# Editing a minibinder against a Caulobacter toxin

Our target was a toxin from Caulobacter.

Target sequence: MSHYELTPLARFDMREIWTYTVRQWGRRVADGYIRDLSTTLEKIAREPYVGVAAEWIEEDCRKYVFRSHVIFYTPMKEGVVVARILHQQMDAPSRLG

Starting binder sequence: MNYEGMTPAQVNEAIKKLVGYPEKEAIEILEKIAKAQGYNERQARIFAKLALQEYEYDKKQAQ

Here is the predicted structure of the unmutated complex.
């Protein structure tokens, strides 16, 4: 049985995403976005390698881009632990010369 | 300082207060905060590095 766990800060991240989205586009859009995000977290829990390695953070840290956000997570015995869900602009620096 | 029992809002405030610190010292403090929240050493490192990524973004937006 695979599942995801949210750290306290990741849970806070989801609440902040919902709040911002409500303010910008209304509750229906926000509820839909959070539902789709939750479905994505369930997929990641079933297939932890669907994301890409985020080794600049930690060797077993992975990230998955969902629309405007990046899900940072680590594998665990029966799923994943979601460390943070950050806006895509807050992701690690790209390799720019 | 006792880092146990900090709320997410208090953690975010602590991150903001680290803006003027050298990165190495900021990471060490953030790891202590995470360990006080029950994170193991690996999780604490992940927490600290992601928190620094967030504070760099916030610093840029304040300019």
């Amino acid at each position: 049985m695979s599942h995801y766990e949210l750290t306290p800060l990741a849970r806070f991240d989801m609440r902040e995403i919902w709040t911002y989205t409500v303010r910008q586009w209304g509750r229906r859009v926000a509820d839909g976005y959070i539902r789709d995000l939750s479905t994505t977290l369930e997929k990641i829990a079933r297939e932890p390698y669907v994301g890409v390695a985020a080794e600049w953070i930690e060797e077993d840290c992975r990230k998955y881009v969902f629309r405007s956000h990046v899900i940072f997570y680590t594998p665990m015995k029966e799923g994943v632990v979601v460390a943070r869900i950050l806006h895509q602009q807050m992701d690690a620096p790209s390799r720019l010369g | 300082m006792n880092y146990e029992g900090m709320t997410p809002a208090q953690v975010n405030e602590a991150i903001k207060k680290l803006v003027g610190y050298p990165e190495k010292e900021a990471i060490e403090i953030l790891e202590k905060i995470a360990k006080a929240q029950g994170y193991n050493e690996r999780q604490a490192r992940i927490f600290a590095k992601l928190a620094l990524q967030e504070y760099e973004y916030d610093k840029k937006q304040a300019q």

All the structures and binding effects I describe were predicted by computer, not measured in a laboratory.

## Helix 3 and the target surface beneath it

We began with p.Lys49Leu + p.Tyr57Val, both in the binder's third helix, and predicted affinity was lower. Lys49 had rested against target Ile57 and hydrogen-bonded to its backbone, while Tyr57 had lain against target Gln89 and Met90, bonding to Gln89. Neither new side chain could make such bonds, which may have mattered, but the variant could not be placed reliably on the target. The starting sequence remained our working design.

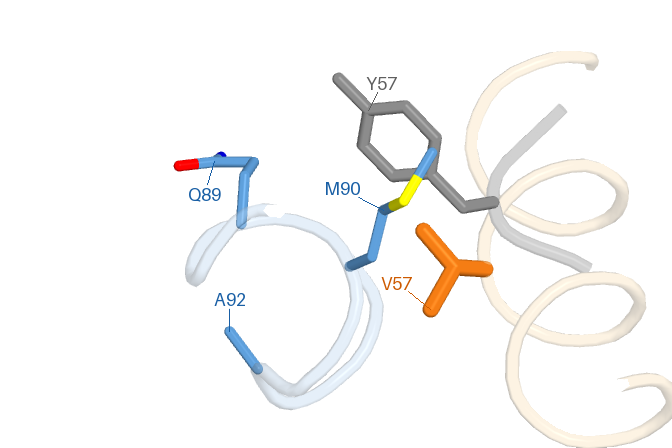
Here is p.Tyr57Val near target Gln89, Met90 and Ala92, with the old side chain gray, the new one orange and the target residues blue. These views use one predicted model apiece and draw its polar contacts as dashes; some don't hold up in repeat predictions, and the text doesn't count them.

The second step, p.Arg45Thr + p.Lys49Arg in the same helix, was computed to be roughly neutral. Threonine removed the charge behind Arg45's salt bridge to target Glu58, while arginine kept position 49 positive. With no trustworthy pose, we could not say why so little changed, and neither edit was kept.

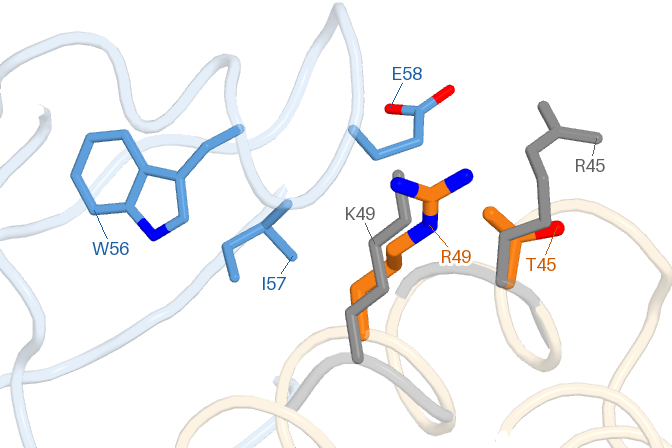
The edits p.Arg45Thr + p.Lys49Arg appear beside target Trp56, Ile57 and Glu58.

Further along helix 3, p.Gln53Met + p.Glu54Gln was expected to help greatly. Gln53 had hydrogen-bonded to the backbone of target Met90. Methionine gave up that bond, stayed against Met90 and Asp91, and reached target Phe72, a natural partner for a flexible, nonpolar chain. At binder position 54, a salt bridge to target Arg84 became a hydrogen bond, and binder Lys49 gained a bond to the backbone of target Trp56. Better hydrophobic packing was a plausible cause, though the credit belonged to the pair. Both edits entered the working design.

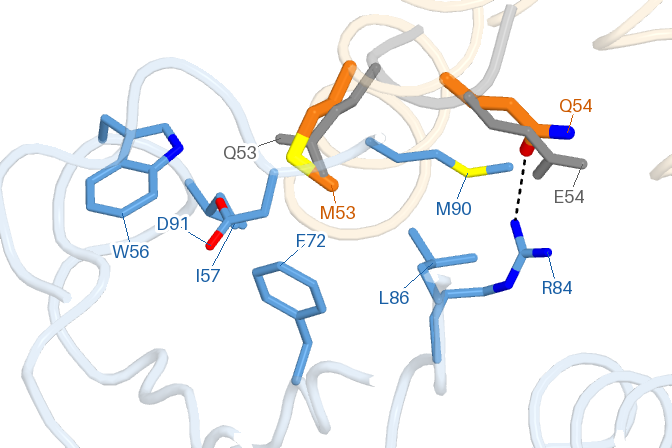
Around p.Gln53Met + p.Glu54Gln, the target residues include Phe72, Arg84, Met90 and Asp91.

Next came p.Phe47Leu, also in helix 3, and it was predicted to be very harmful. The phenylalanine ring had leaned on target Leu9, whereas leucine met target Ala83 and Arg84. Binder Lys49 also lost its bond to Trp56, although binder Tyr39 picked up target Thr7. My reading was that being hydrophobic did not suffice here, and that the shape of the ring mattered.

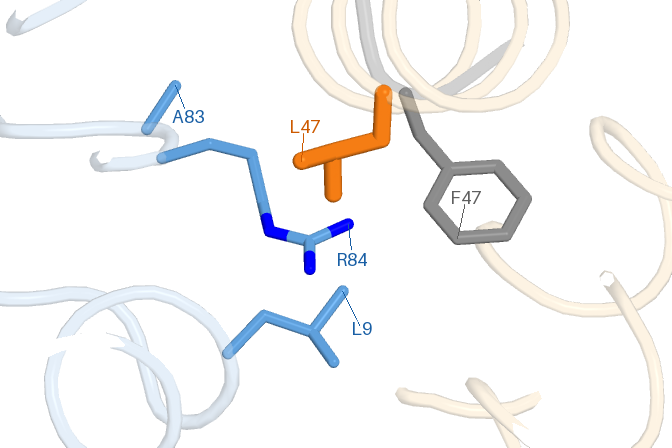
This view shows p.Phe47Leu with target Leu9, Ala83 and Arg84.

## Around target Phe12, Phe72 and Asp60

With p.Ala9Ser + p.Ala36Lys, in helices 1 and 2 respectively, predicted affinity was much lower. Ala9 had touched target Phe12, while Ala36 had no consistent partner on the target. A hydroxyl may have suited that aromatic ring poorly, or lysine may have disturbed the binder itself. The variant gave no dependable complex to settle the question, and we dropped both edits.

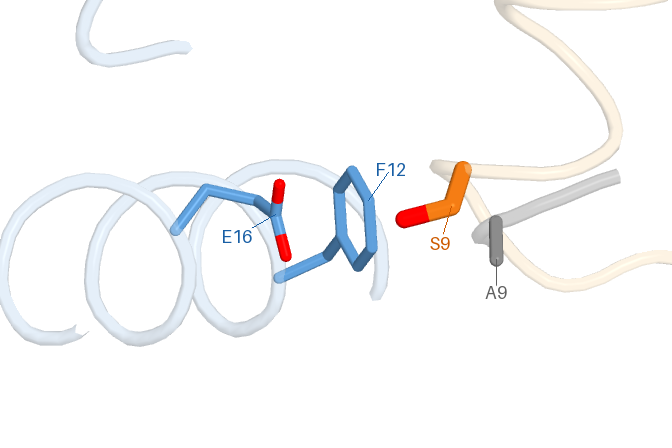
With the variant laid onto the earlier design's pose, p.Ala9Ser is seen near target Phe12 and Glu16.

Step six made the single helix 3 edit p.Met53Asp, which was computed to be strongly unfavorable. Methionine had fitted against target Phe72, Met90 and Asp91. The new binding arrangement was uncertain, but a short, negative side chain would probably sacrifice the nonpolar packing and be repelled by Asp91. Met53 stayed.

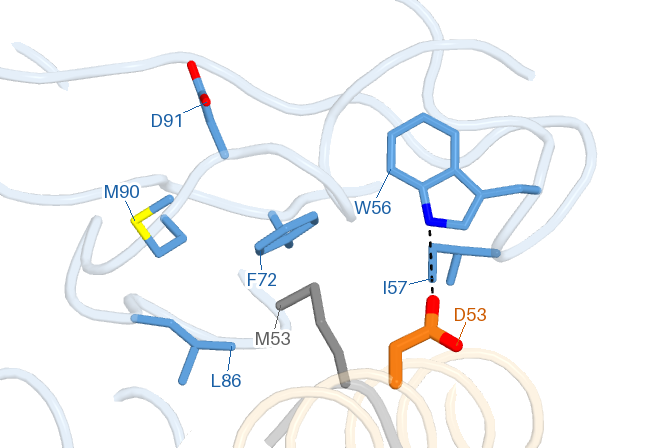
The neighbors drawn around p.Met53Asp include target Phe72, Met90 and Asp91.

Then p.Pro8Val + p.Arg42Lys, in helices 1 and 3, was expected to hurt badly. The binder's Pro8 had nestled against the target's Pro8, Leu9 and Phe12, and valine retained only Phe12. Lysine preserved the salt bridge that Arg42 had made with target Asp60. Elsewhere, binder Ala9 left Phe12 and binder Gln54 lost its bond to Arg84. The thinner helix 1 packing made the proline edit a suspect, but neither edit was tested alone, and we kept neither.

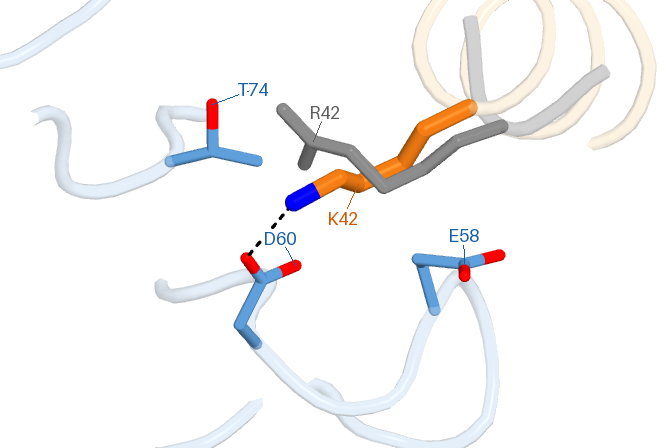
Here p.Arg42Lys is drawn with target Glu58, Asp60 and Thr74.

## The rim of the interface and helix 1

Step eight, p.Glu56Arg toward the end of helix 3, was predicted to be very helpful. Neither the glutamate nor the arginine made lasting contact with the target, so the contacts did not explain this result. Reversing the charge might have improved longer-range electrostatics or steadied the binder, but that was conjecture. Arg56 joined the working design.

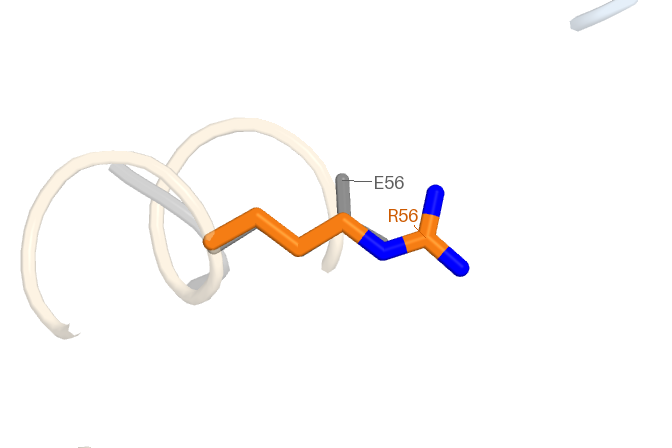
The edit p.Glu56Arg is shown alone, with no target residue close enough to draw.

The pair p.Ala9Ser + p.Glu23Pro, in helices 1 and 2, was computed to be highly unfavorable. Serine only grazed target Phe12, where alanine had sat against it. Binder Pro8 lost target Leu9 and binder Arg42 lost its hold on target Thr74, although binder Lys49 gained a bond to the target's Ile57 backbone. Position 23 had no stable target contact either way, but proline could have strained its helix. Ser9 had now appeared in two rejected variants, always in company, so its own effect remained unresolved.

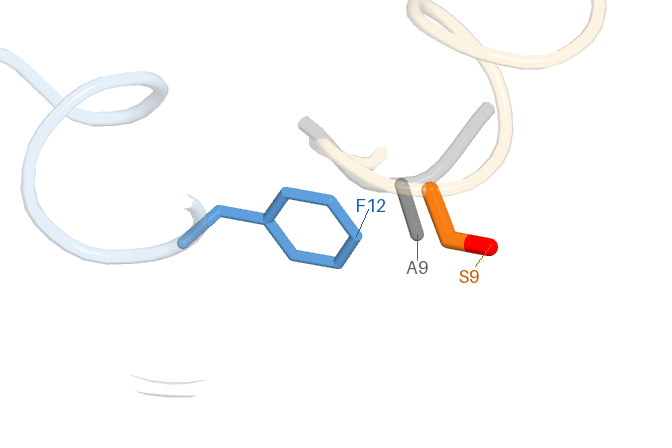
This close-up places p.Ala9Ser beside target Phe12.

In step ten, p.Ala9Leu + p.Tyr57His, in helices 1 and 3, was predicted to be harmless but no real gain. Leucine maintained the contact with target Phe12, consistent with a preference for nonpolar side chains there. Histidine still lay against target Gln89 and Met90 without tyrosine's hydrogen bond. That bond was perhaps dispensable, unless the two edits offset each other. The working design did not change.

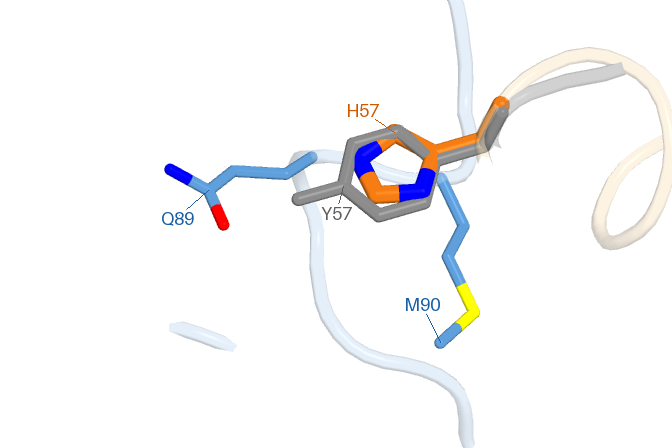
Target Gln89 and Met90 accompany p.Tyr57His in this view.

## The hydrophobic face of helix 3

For p.Leu50Val + p.Gln54Ile, in the middle of helix 3, predicted affinity was far lower. Leu50 had sat among target Ile57, Phe72 and Arg84, and Gln54 had bonded to Arg84 while touching target Leu86 and Met90. No convincing pose emerged, leaving only chemistry to go on: valine had less reach, isoleucine had no polar group, and both were beta-branched, a shape that helices tend to disfavor. We set the pair aside.

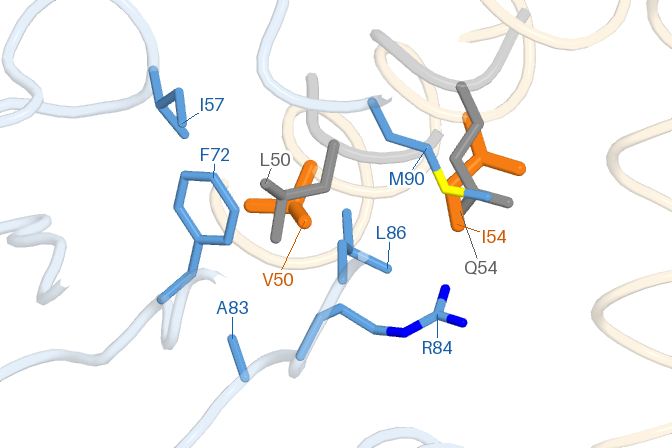
The edits p.Leu50Val + p.Gln54Ile are shown among target residues including Ile57, Phe72, Arg84 and Leu86.

On the same helix, p.Met53Trp + p.Tyr57His was expected to hurt considerably. Tryptophan kept methionine's partners and added target Trp56, while histidine touched target Met90 and bonded to the backbone of Gln89. Farther away, however, binder Pro8 lost target Leu9, and binder Arg42 lost target Glu58 and Thr74. Since His57 had been tolerated in another pairing, I suspected that the bulky tryptophan shifted the binder, gaining a local contact at the cost of distant ones. Neither edit went forward.

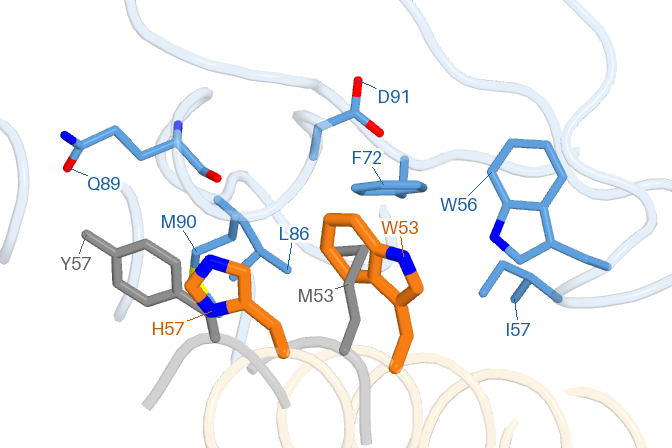
Here p.Met53Trp + p.Tyr57His appears with target residues including Trp56, Phe72, Gln89 and Met90.

Step thirteen combined p.Arg45Glu + p.Phe47Leu, earlier in helix 3, and was predicted to be severely harmful. Glutamate put a like charge where Arg45 had paired with target Glu58, and leucine again removed the ring that met target Leu9. The variant's position on the target was unresolved. Because the leucine edit had been so costly alone, we could not tell what the charge reversal added. Both were discarded.

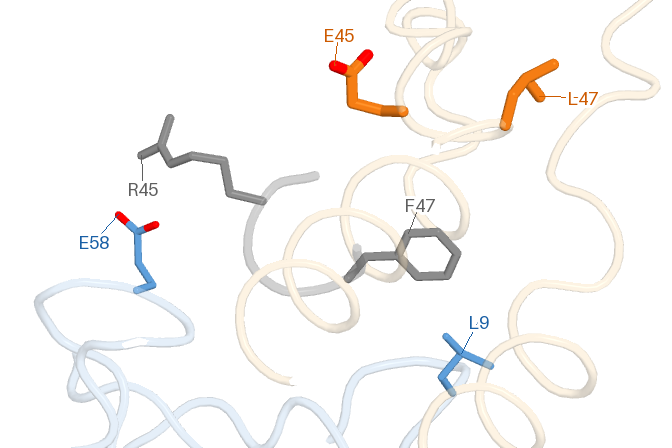
Overlaid on the earlier design's pose, p.Arg45Glu + p.Phe47Leu is shown with target Leu9 and Glu58.

We then tried p.Phe47Tyr + p.Leu50Ile, a helical turn apart, which was computed to be very unfavorable. Tyrosine kept target Leu9, added Thr7 and Ala83, and hydrogen-bonded to Thr7. Isoleucine kept all of leucine's partners, and the only loss was between binder Asn12 and target Phe12. These contacts hardly accounted for so large a drop, though burying a hydroxyl or changing the branching might have carried a cost. We retained Phe47 and Leu50.

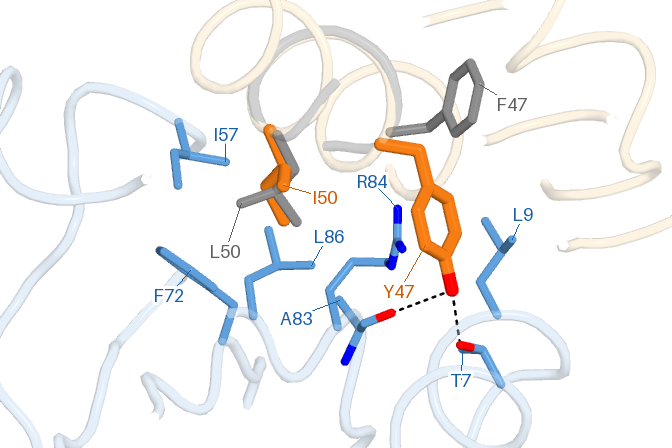
The main target residues around p.Phe47Tyr + p.Leu50Ile are Thr7, Leu9, Ile57, Phe72, Ala83 and Arg84.

## Around target Met90 and Ile57

With p.Ala48Thr + p.Asp58Tyr, both in helix 3, predicted affinity was higher. Position 48 had no regular target partner before or after. Asp58 had lacked one too, but tyrosine reached target Met90, offering an aromatic face to its nonpolar side chain. Meanwhile, binder Met53 let go of Met90 and binder Arg42 lost its bond to target Thr74. The new packing seemed the likelier source of the gain, although threonine could have contributed. Both edits became part of the working design.

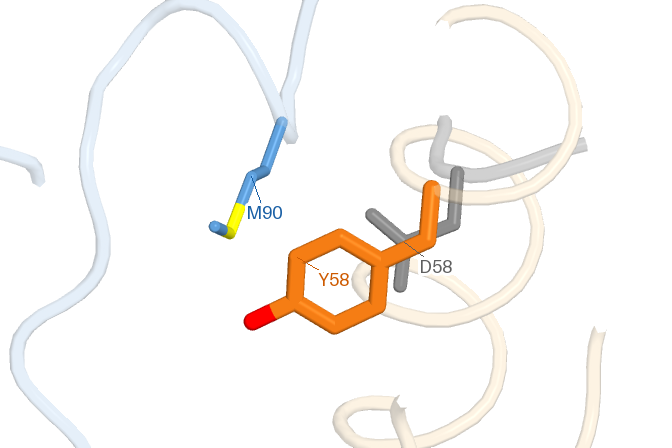
This close-up shows p.Asp58Tyr next to target Met90.

Step sixteen, p.Ile46Ala + p.Gln54Asn on that same helix, was expected to hurt a great deal. Both side chains became shorter, and the binder settled into a different pose. Ile46 had covered target Ile57 and Glu58, whereas alanine met target Val81. Asparagine left target Arg84, Leu86 and Met90 for Pro93 and Leu96, bonding to the Pro93 backbone. The original placement apparently depended on the reach of one or both residues, and we kept Ile46 and Gln54.

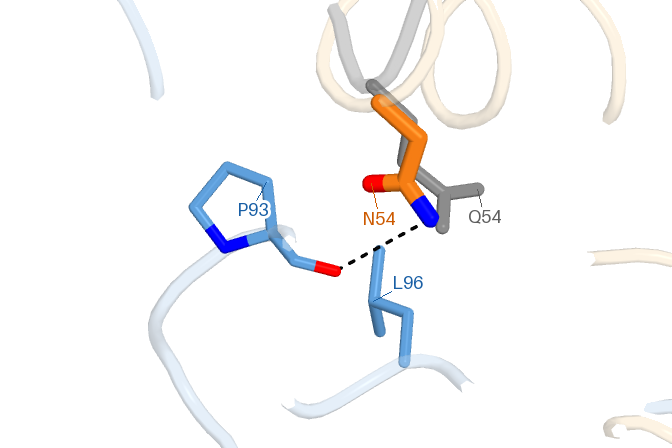
With the old binder laid onto the new pose, p.Gln54Asn appears near target Pro93 and Leu96.

Back at position 53, p.Met53His was predicted to be very harmful. Methionine had touched target Phe72 and Asp91, but histidine turned to Trp56 and Met90. In addition, binder Asn12 and Tyr57 lost their respective bonds to target Arg84 and Gln89, and binder Tyr58 came off Met90. A rigid, polar ring seemed a poor substitute for a flexible, nonpolar chain, and the working design stood.

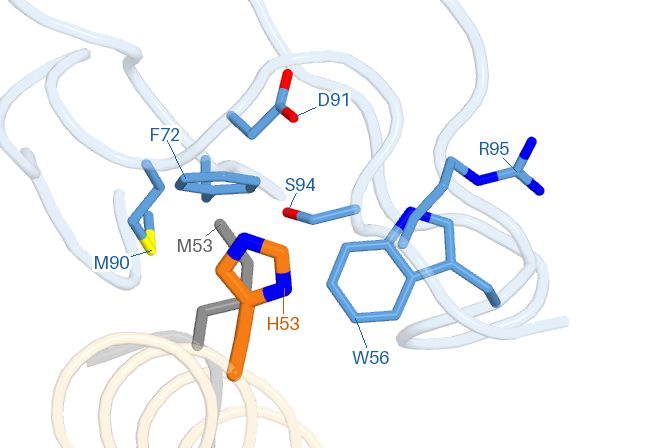
The edit p.Met53His is drawn among target residues including Trp56, Phe72, Met90 and Asp91.

## The interface as a whole

The best design came from step fifteen and carried p.Ala48Thr + p.Gln53Met + p.Glu54Gln + p.Glu56Arg + p.Asp58Tyr. Its predicted affinity was much higher than that of the starting binder, and its interface was modelled with confidence.

Final binder sequence: MNYEGMTPAQVNEAIKKLVGYPEKEAIEILEKIAKAQGYNERQARIFTKLALMQYRYYKKQAQ

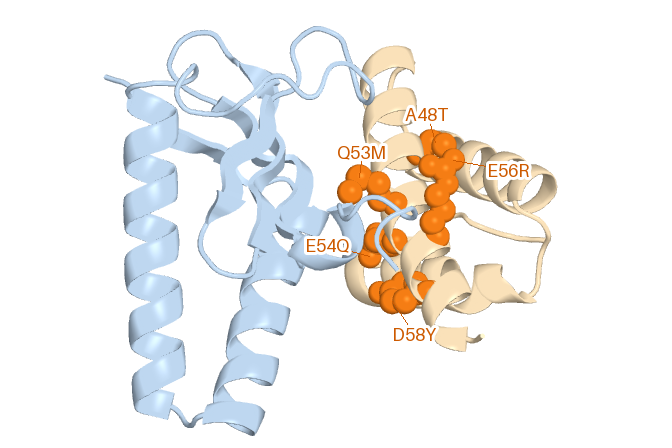
The whole final complex is shown with the target pale blue, the binder pale orange and the side chains that differ from the start as orange spheres.

So what did this target want? The predictions favored a hydrophobic stripe along binder helix 3, with Ile46 and Leu50 on target Ile57, Phe47 on target Leu9, and Leu50 and Met53 on target Phe72. Single edits gave the clearest evidence, preferring phenylalanine to leucine at 47, and flexible, nonpolar methionine to aspartate or histidine at 53. From helix 1, binder Pro8, Ala9, Val11 and Asn12 covered the patch around target Leu9 and Phe12.

Around that core, the favored design placed positive Arg42 and Arg45 opposite target Asp60 and Glu58. It offered hydrogen bonds from Lys49 to the target's Trp56 backbone, from Asn12 and Gln54 to target Arg84, and from Tyr57 to target Gln89, with aromatic rings at 57 and 58 against target Met90. Arginine was much preferred to glutamate at 56, even without a direct partner.

The predictions argued against acidic or bulky ring side chains at binder position 53. Less directly, because those edits came in pairs, they also discouraged shortening the side chains at 46, 50 and 54, replacing the binder's Pro8, or making position 9 polar.